Client: The target is a cytochrome c from Pseudomonadota, possibly just one domain of it, and the binder is a 65-residue minibinder.

Target: MKATALILSLGLLMATAGWADSTGHASHHSGKPSGALPIARQQVAFPARLKTETLANMRDHLLAIQEITAYLAEKQFDVAAEVAETRLGFSSLQRHGAHEVAKVMPEGMRTMGHAMHQAASQLAVTAQTSGATGDISPALRALSRVQRSCVACHSAYALK

Starting binder: MPEWKLRIKIFKSMMDYLDEYGIIPYDPVLFEEALEAVFEAVKDEDLDDDEFEDIVDEILDEYFR

The two are predicted to dock like this:
Amino acid sequence: MKATALILSLGLLMATAGWADSTGHASHHSGKPSGALPIARQQVAFPARLKTETLANMRDHLLAIQEITAYLAEKQFDVAAEVAETRLGFSSLQRHGAHEVAKVMPEGMRTMGHAMHQAASQLAVTAQTSGATGDISPALRALSRVQRSCVACHSAYALK
Amino acid sequence: MPEWKLRIKIFKSMMDYLDEYGIIPYDPVLFEEALEAVFEAVKDEDLDDDEFEDIVDEILDEYFR
């Protein structure tokens, strides 16, 4: 029977219509500071031992984020929650050296560290909820907020 | 119960309390101290949910109210 193939109008193809040239993109893409390219990050001096330990912890944080992403993709929500809380959340403050590092941080850096720990503990809570509901989207949004905290701090501070 | 599970249970209850009373925890040290105080108060106790929440509320009243 041949009656239906000719009714599909071009209206469905409107979503592929070209869009006007992006004259507005120039203002959004020119986020450079005016006149100069200053160093944006505050240099922070740590004692050598604490610097070494902190850099190792930052590598562990990157690994933890990778593991959380992998576990969420495999729907292992309770394991993802455990990694989030013990490696990044408030339970991570039980790790050796956490109190020593806090004492040498500028106040703003310490505040950003707290925000990261809070976002990660919230991810652990949210990942457990995803385990009960089967809905991964809230856990991914919570993971994104953790990563945003990483970016914010790393955009503001550097260890010298 | 593993410590990490107890700590996120406490964390969730603390966040629910702050939201209920409209409290914004501007002081991260105070929040961390309150979490540890709740943890020490409950870690060796066999509490039902009502008893747990009563302890959370009493400690947080002291820290934030």
């Amino acid at each position: 029977m041949k009656a239906t193939a000719l009714i599909l109008s071009l209206g469905l193809l409107m979503a592929t219509a070209g869009w006007a040239d992006s004259t507005g993109h120039a203002s959004h893409h020119s986020g450079k500071p005016s006149g100069a390219l200053p160093i944006a990050r505050q240099q922070v001096a740590f004692p050598a031992r604490l610097k070494t330990e902190t850099l190792a912890n930052m590598r562990d944080h990157l690994l933890a984020i990778q593991e959380i992403t992998a576990y969420l993709a495999e729907k292992q929500f309770d394991v993802a929650a455990e990694v989030a809380e013990t490696r990044l959340g408030f339970s991570s403050l039980q790790r050796h050296g956490a109190h020593e590092v806090a004492k040498v941080m500028p106040e703003g850096m310490r505040t950003m560290g707290h925000a990261m720990h809070q976002a990660a503990s919230q991810l652990a809570v949210t990942a457990q909820t995803s385990g009960a509901t089967g809905d991964i989207s809230p856990a991914l949004r919570a993971l994104s907020r953790v990563q945003r905290s990483c970016v914010a701090c790393h955009s503001a501070y550097a260890l010298k | 119960m593993p410590e990490w599970k107890l700590r996120i249970k406490i964390f969730k209850s603390m966040m629910d309390y702050l939201d209920e009373y409209g409290i914004i925890p501007y002081d991260p040290v105070l929040f961390e101290e309150a979490l540890e105080a709740v943890f020490e108060a409950v870690k060796d106790e066999d509490l039902d949910d009502d008893e747990f929440e009563d302890i959370v509320d009493e400690i947080l009243d002291e820290y934030f109210r």

Where is the site?

Consultant: It is a mostly helical surface, including the target's acidic D78, E82 and E85, hydrophobic F90 and V125, and polar Q94 and H114. Every structure and outcome here comes from computation, with no assay behind it.

Client: Each substitution is in the binder, made on the best design so far, the parent sequence. What about F31M? F31, in helix 2, rests against the target's F90 and H114.

Consultant: Predicted affinity decreases. Methionine only grazes F90, so these target rings probably prefer an aromatic partner.

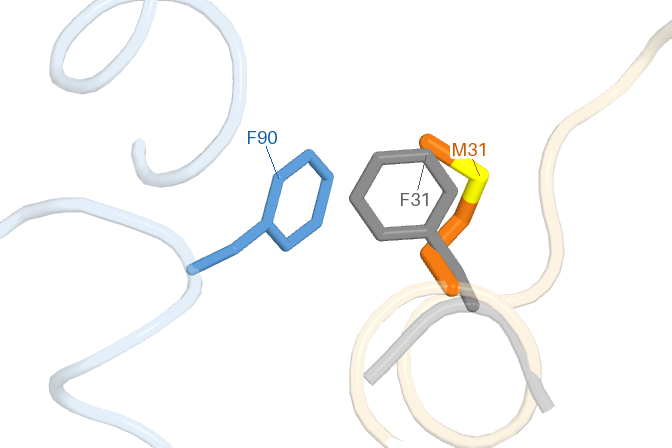
F31M near the target's F90, with the old side chain gray, the new one orange and target residues blue. Here and below, any dashes link polar atoms that lie close in one sampled model; the discussion ignores those that don't recur across predictions.

Client: And P28L? This helix 2 proline touches the target's H114.

Consultant: It is predicted to destabilize the complex greatly. No reliable binding mode emerges, so contacts cannot explain why.

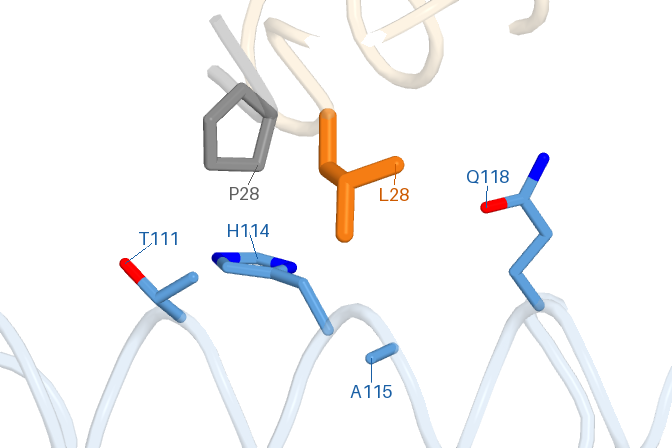
P28L with the target's T111, H114 and Q118.

Client: W4R+M15H+E32Y? In helix 1, W4 lies on the target's A81, E82, E85 and T86, and M15 brushes Q118. E32, in helix 2, meets F90 and hydrogen-bonds to H114.

Consultant: This is expected to be a much weaker binder. Its placement is uncertain, and no single substitution can be blamed.

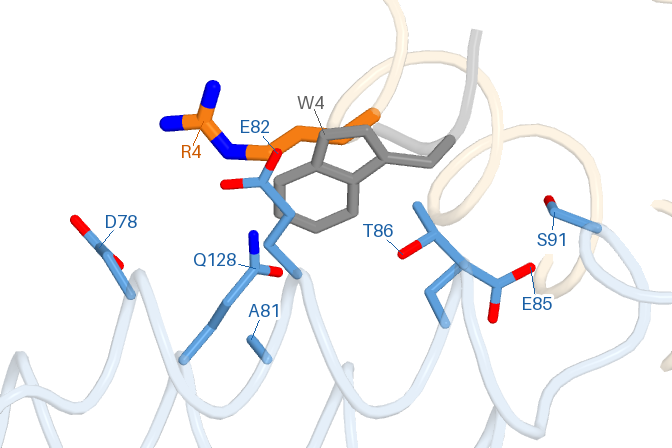
W4R with target residues including A81, E82 and E85.

Client: R7E+I8H+E32N? Besides E32, this changes R7, against the target's S91 and Q94, and I8, against E85, A124, V125 and Q128.

Consultant: Predicted affinity falls steeply, with no dependable docking. Histidine may suit the hydrophobic A124 and V125 poorly, though that effect is not isolated.

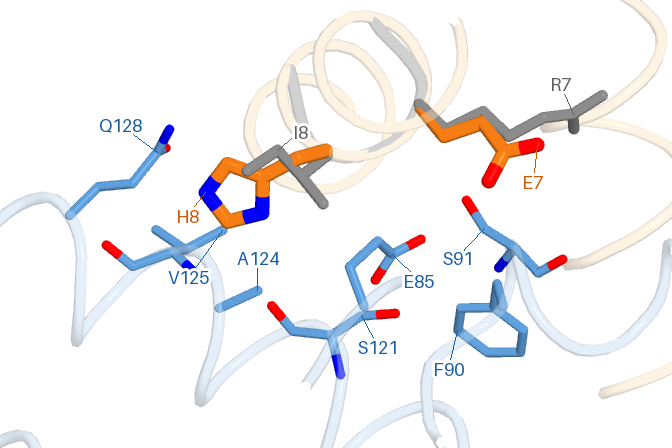
R7E+I8H overlaid on the parent's pose, near the target's E85, S91 and V125.

Client: F11Y+P28L+L35Y? F11 nestles among the target's F90, Q118, S121, Q122 and V125, while P28 touches H114 and L35 touches F90.

Consultant: These are predicted to weaken binding greatly, leaving the arrangement unresolved. P28L does that alone, so the tyrosines cannot be judged.

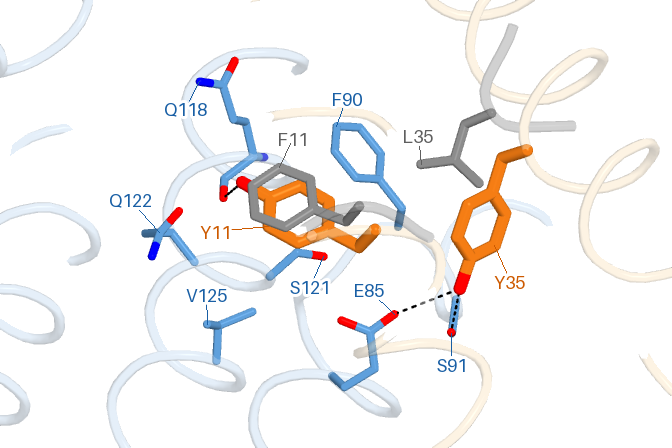
F11Y+L35Y with the target's F90, S121 and V125.

Client: What if P28, beside the target's H114, changes through P28Y?

Consultant: Predicted affinity is essentially unchanged, and the parent stays. Tyrosine reaches L93 as well as H114, and the binder's M15 settles against Q118. Bulk alone therefore seems not to explain the leucine result.

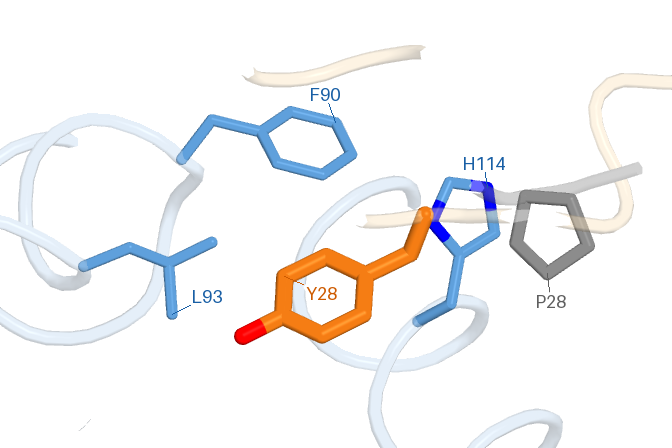
P28Y with the target's F90, L93 and H114.

Client: R7S+F11N+E32P? That alters the residues facing the target's S91 and Q94, its F90–V125 patch, and H114.

Consultant: The complex is predicted to be far less stable, with no trustworthy placement. Losing the phenyl ring and putting proline within a helix are both plausible causes.

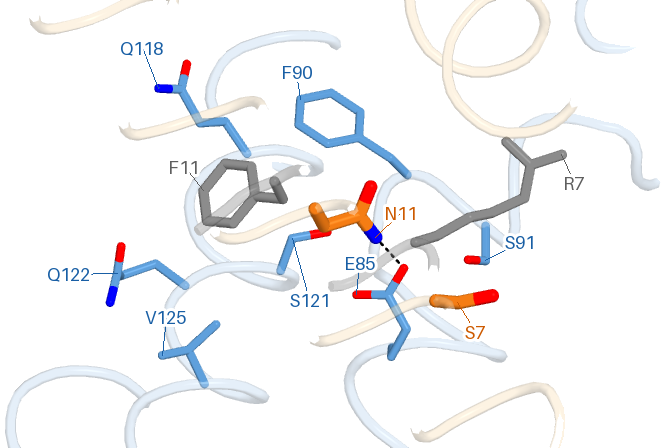
F11N+R7S with the target's F90, S91 and V125.

Client: R7K+Y26T+E33D? R7 lies on the target's S91 and Q94, while Y26, in the loop, and E33, in helix 2, have no lasting contact.

Consultant: This is predicted to strengthen binding greatly and becomes the parent sequence. T26 meets the target's T111, D33 hydrogen-bonds to H99, and K7 only skims E85 and S91. The binder's P25 gains a backbone hydrogen bond to H114, while E32 loses its bond there and L35 leaves F90. Shorter side chains may allow closer seating, but the credit is shared.

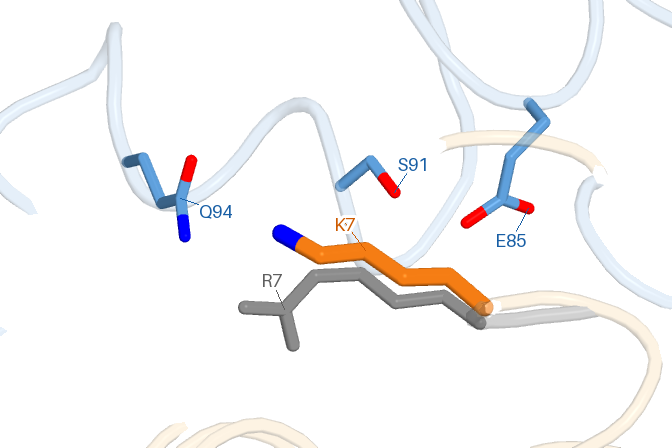
R7K with the target's E85, S91 and Q94.

Client: W4R+K5S+T26Q? W4 covers the target's A81, E82, E85, T86 and now Q128, K5 forms a salt bridge with D78, and T26 touches T111.

Consultant: Expect a far weaker binder, which the prediction cannot place reliably. Removing an aromatic ring and a charge pair together may be costly.

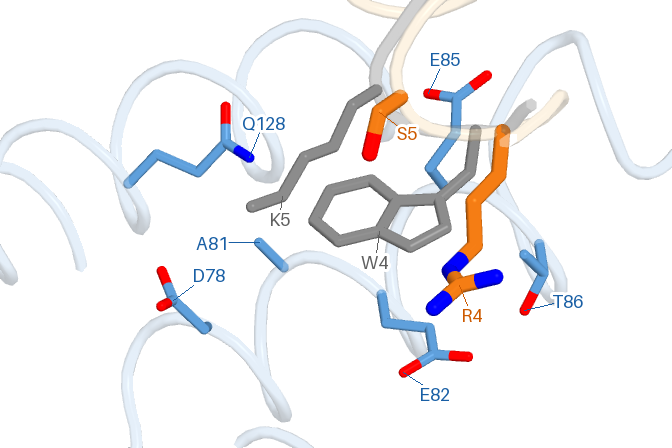
W4R+K5S with the target's D78, E82 and E85.

Client: D27A? This loop aspartate hardly reaches the target's H114.

Consultant: Predicted affinity drops sharply, and the docking becomes uncertain. So faint a contact does not explain it. Aspartate might cap the start of the binder's helix 2, which alanine cannot do.

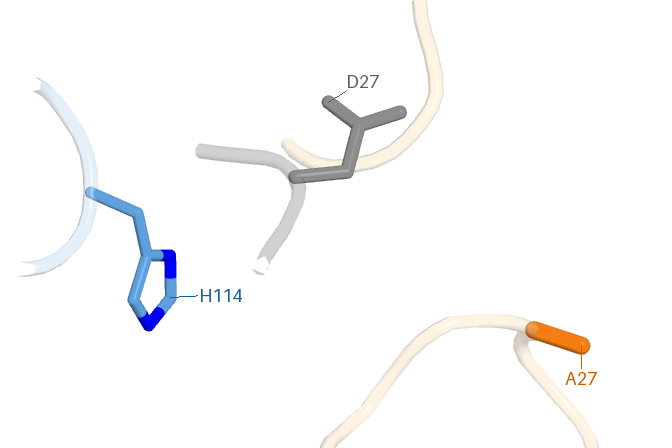
D27A overlaid on the parent's pose, near the target's H114.

Client: E32S? In this parent, E32 leans on the target's L93.

Consultant: It is predicted to stabilize the complex and is carried forward. Serine contacts F90 and L93 and hydrogen-bonds to Q94 and the F90 backbone. A small residue probably lets helix 2 approach more closely, although the binder's W4 loses E85 and T86.

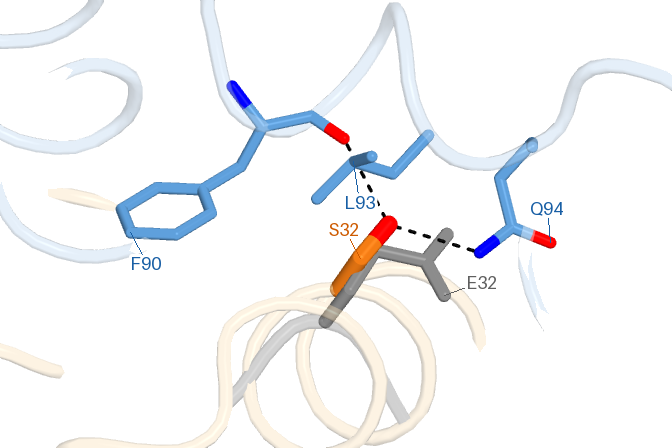
E32S with the target's F90, L93 and Q94.

Client: P28Y+D33R+E36D? P28 now touches the target's L93, R110, G113 and H114, D33 hydrogen-bonds to Q94 and H99, and E36 rests on Q94.

Consultant: Predicted binding is much weaker. None of the new residues holds a contact, and S32 loses its bond to the F90 backbone. The tyrosine tolerated earlier may not fit this parent, or the charge reversal at 33 may be responsible.

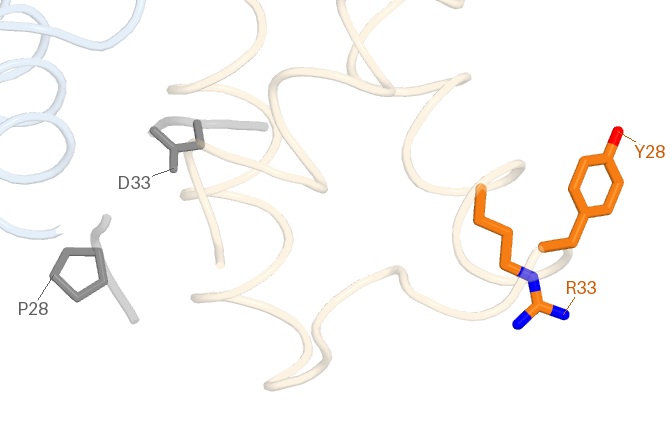
P28Y+D33R, with the old binder overlaid on the new pose.

Client: W4Y+P25V+E36N? W4 contacts the target's D78, A81, E82 and Q128, P25 touches H114 and bonds to it through the backbone, and E36 meets Q94.

Consultant: Predicted affinity increases, making this the parent sequence. Y4 keeps only E82, while V25 and N36 preserve the earlier contacts. Elsewhere, the binder's I8 gains Q128, P28 gains F90 and V29 gains A98, suggesting a better overall fit that no one substitution can claim.

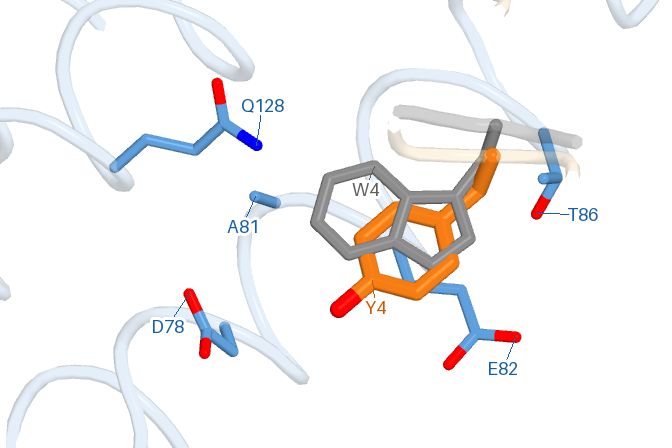
W4Y with the target's D78, A81, E82 and Q128.

Client: D19E+S32A+D44G? Neither aspartate engages the target steadily, while S32 contacts L93 and hydrogen-bonds to F90 and Q94.

Consultant: Little change in affinity is predicted, so the parent stands. E19 and G44 make no steady contact. A32 still fits against F90 and L93 and keeps a backbone bond to Q94, so smallness may matter more than the hydroxyl.

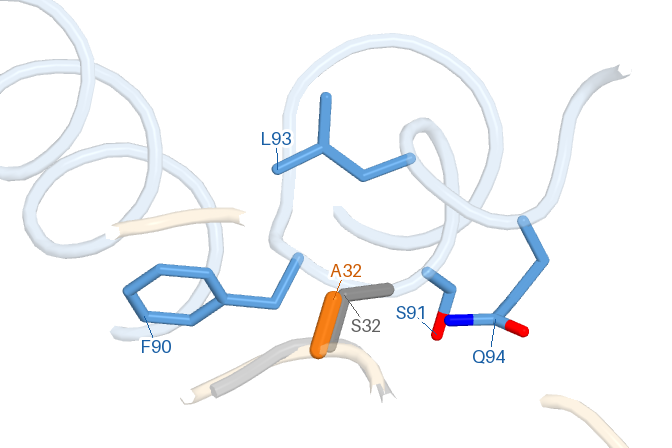
S32A with the target's F90, L93 and Q94.

Client: Y4F? The tyrosine sits against the target's E82.

Consultant: This is expected to bind about equally well, and Y4 stays. Phenylalanine touches D78, A81 and E82, so the hydroxyl appears dispensable.

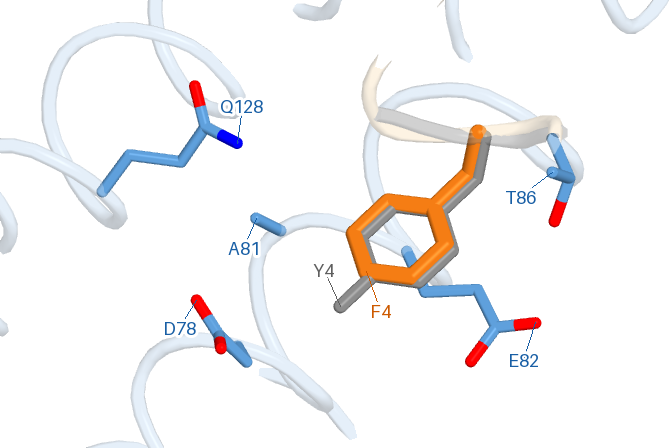
Y4F with the target's D78, A81 and E82.

Client: Y4R+F11I+D27I? Y4 touches the target's E82, F11 fills the patch between F90 and V125, and D27 skims R110 and H114.

Consultant: They are predicted to destabilize the complex severely, and no clear arrangement emerges. Losing D27 could suffice, given the alanine result, but both rings go too.

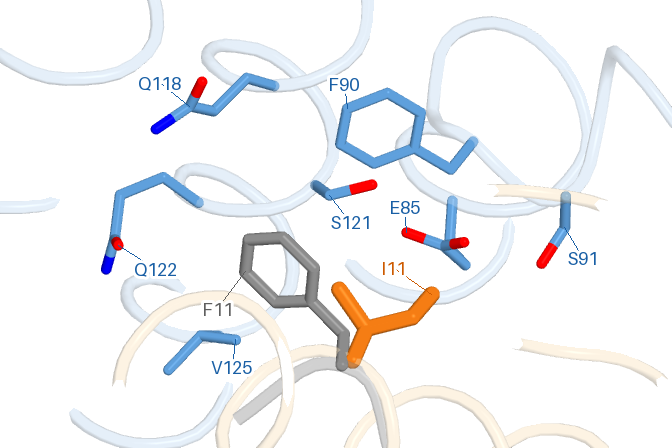
F11I with the target's F90, S121 and V125.

Client: S32Q? The serine is tucked against the target's F90, L93 and Q94.

Consultant: Predicted affinity decreases greatly. Glutamine keeps only L93, losing the hydrogen bonds, and the binder's P28 loses F90, L93 and G113. A long side chain probably props helix 2 away.

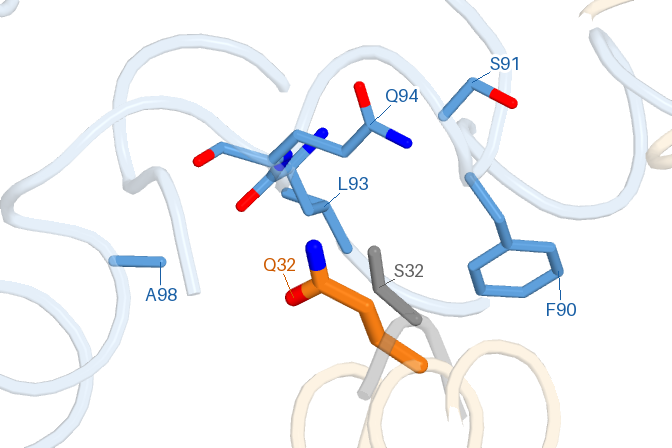
S32Q with the target's F90, L93 and Q94.

Client: Y4K+T26Q+P28M? Y4 meets the target's E82, T26 meets T111, and P28 lies among F90, L93, R110, G113 and H114.

Consultant: A much weaker binder is expected, even though K4 forms a salt bridge with E82. Q26 loses T111, and M28 gains H117 but gives up R110 and G113. The longer side chains may displace the loop and helix 2.

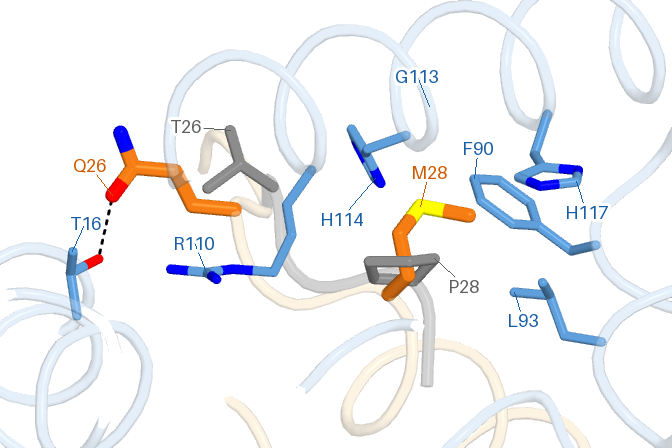
P28M+T26Q with the old binder overlaid, near the target's F90, L93 and H114.

Client: Which design is best overall?

Consultant: The one carrying W4Y+R7K+P25V+Y26T+E32S+E33D+E36N. It is predicted to bind far more strongly than the start, with a confidently modelled interface.

Final binder: MPEYKLKIKIFKSMMDYLDEYGIIVTDPVLFSDALNAVFEAVKDEDLDDDEFEDIVDEILDEYFR

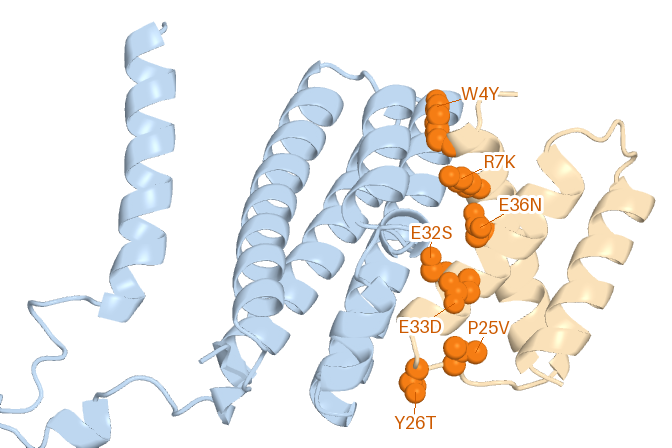
The final complex, with the target pale blue, the binder pale orange and substituted side chains as orange spheres.

Client: What does this target want from a binder?

Consultant: The predictions favor an aromatic ring at binder position 31, against the target's F90 and H114, and a small serine or alanine at 32, beside F90, L93 and Q94. They also favor keeping D27 and the compact P28.

Other support is less direct, because those positions mostly change in groups. Hydrophobic I8 and F11 cover the target's V125 region, tyrosine or phenylalanine at 4 lies on E82, and K5 pairs with D78. T26 meets T111, and D33 hydrogen-bonds to Q94 and H99.

The predictions argue against long side chains at 32, leucine at 28, methionine at 31 and alanine at 27. Every design with arginine or lysine at 4 also has much lower predicted affinity despite the acidic neighbors, though always alongside other substitutions.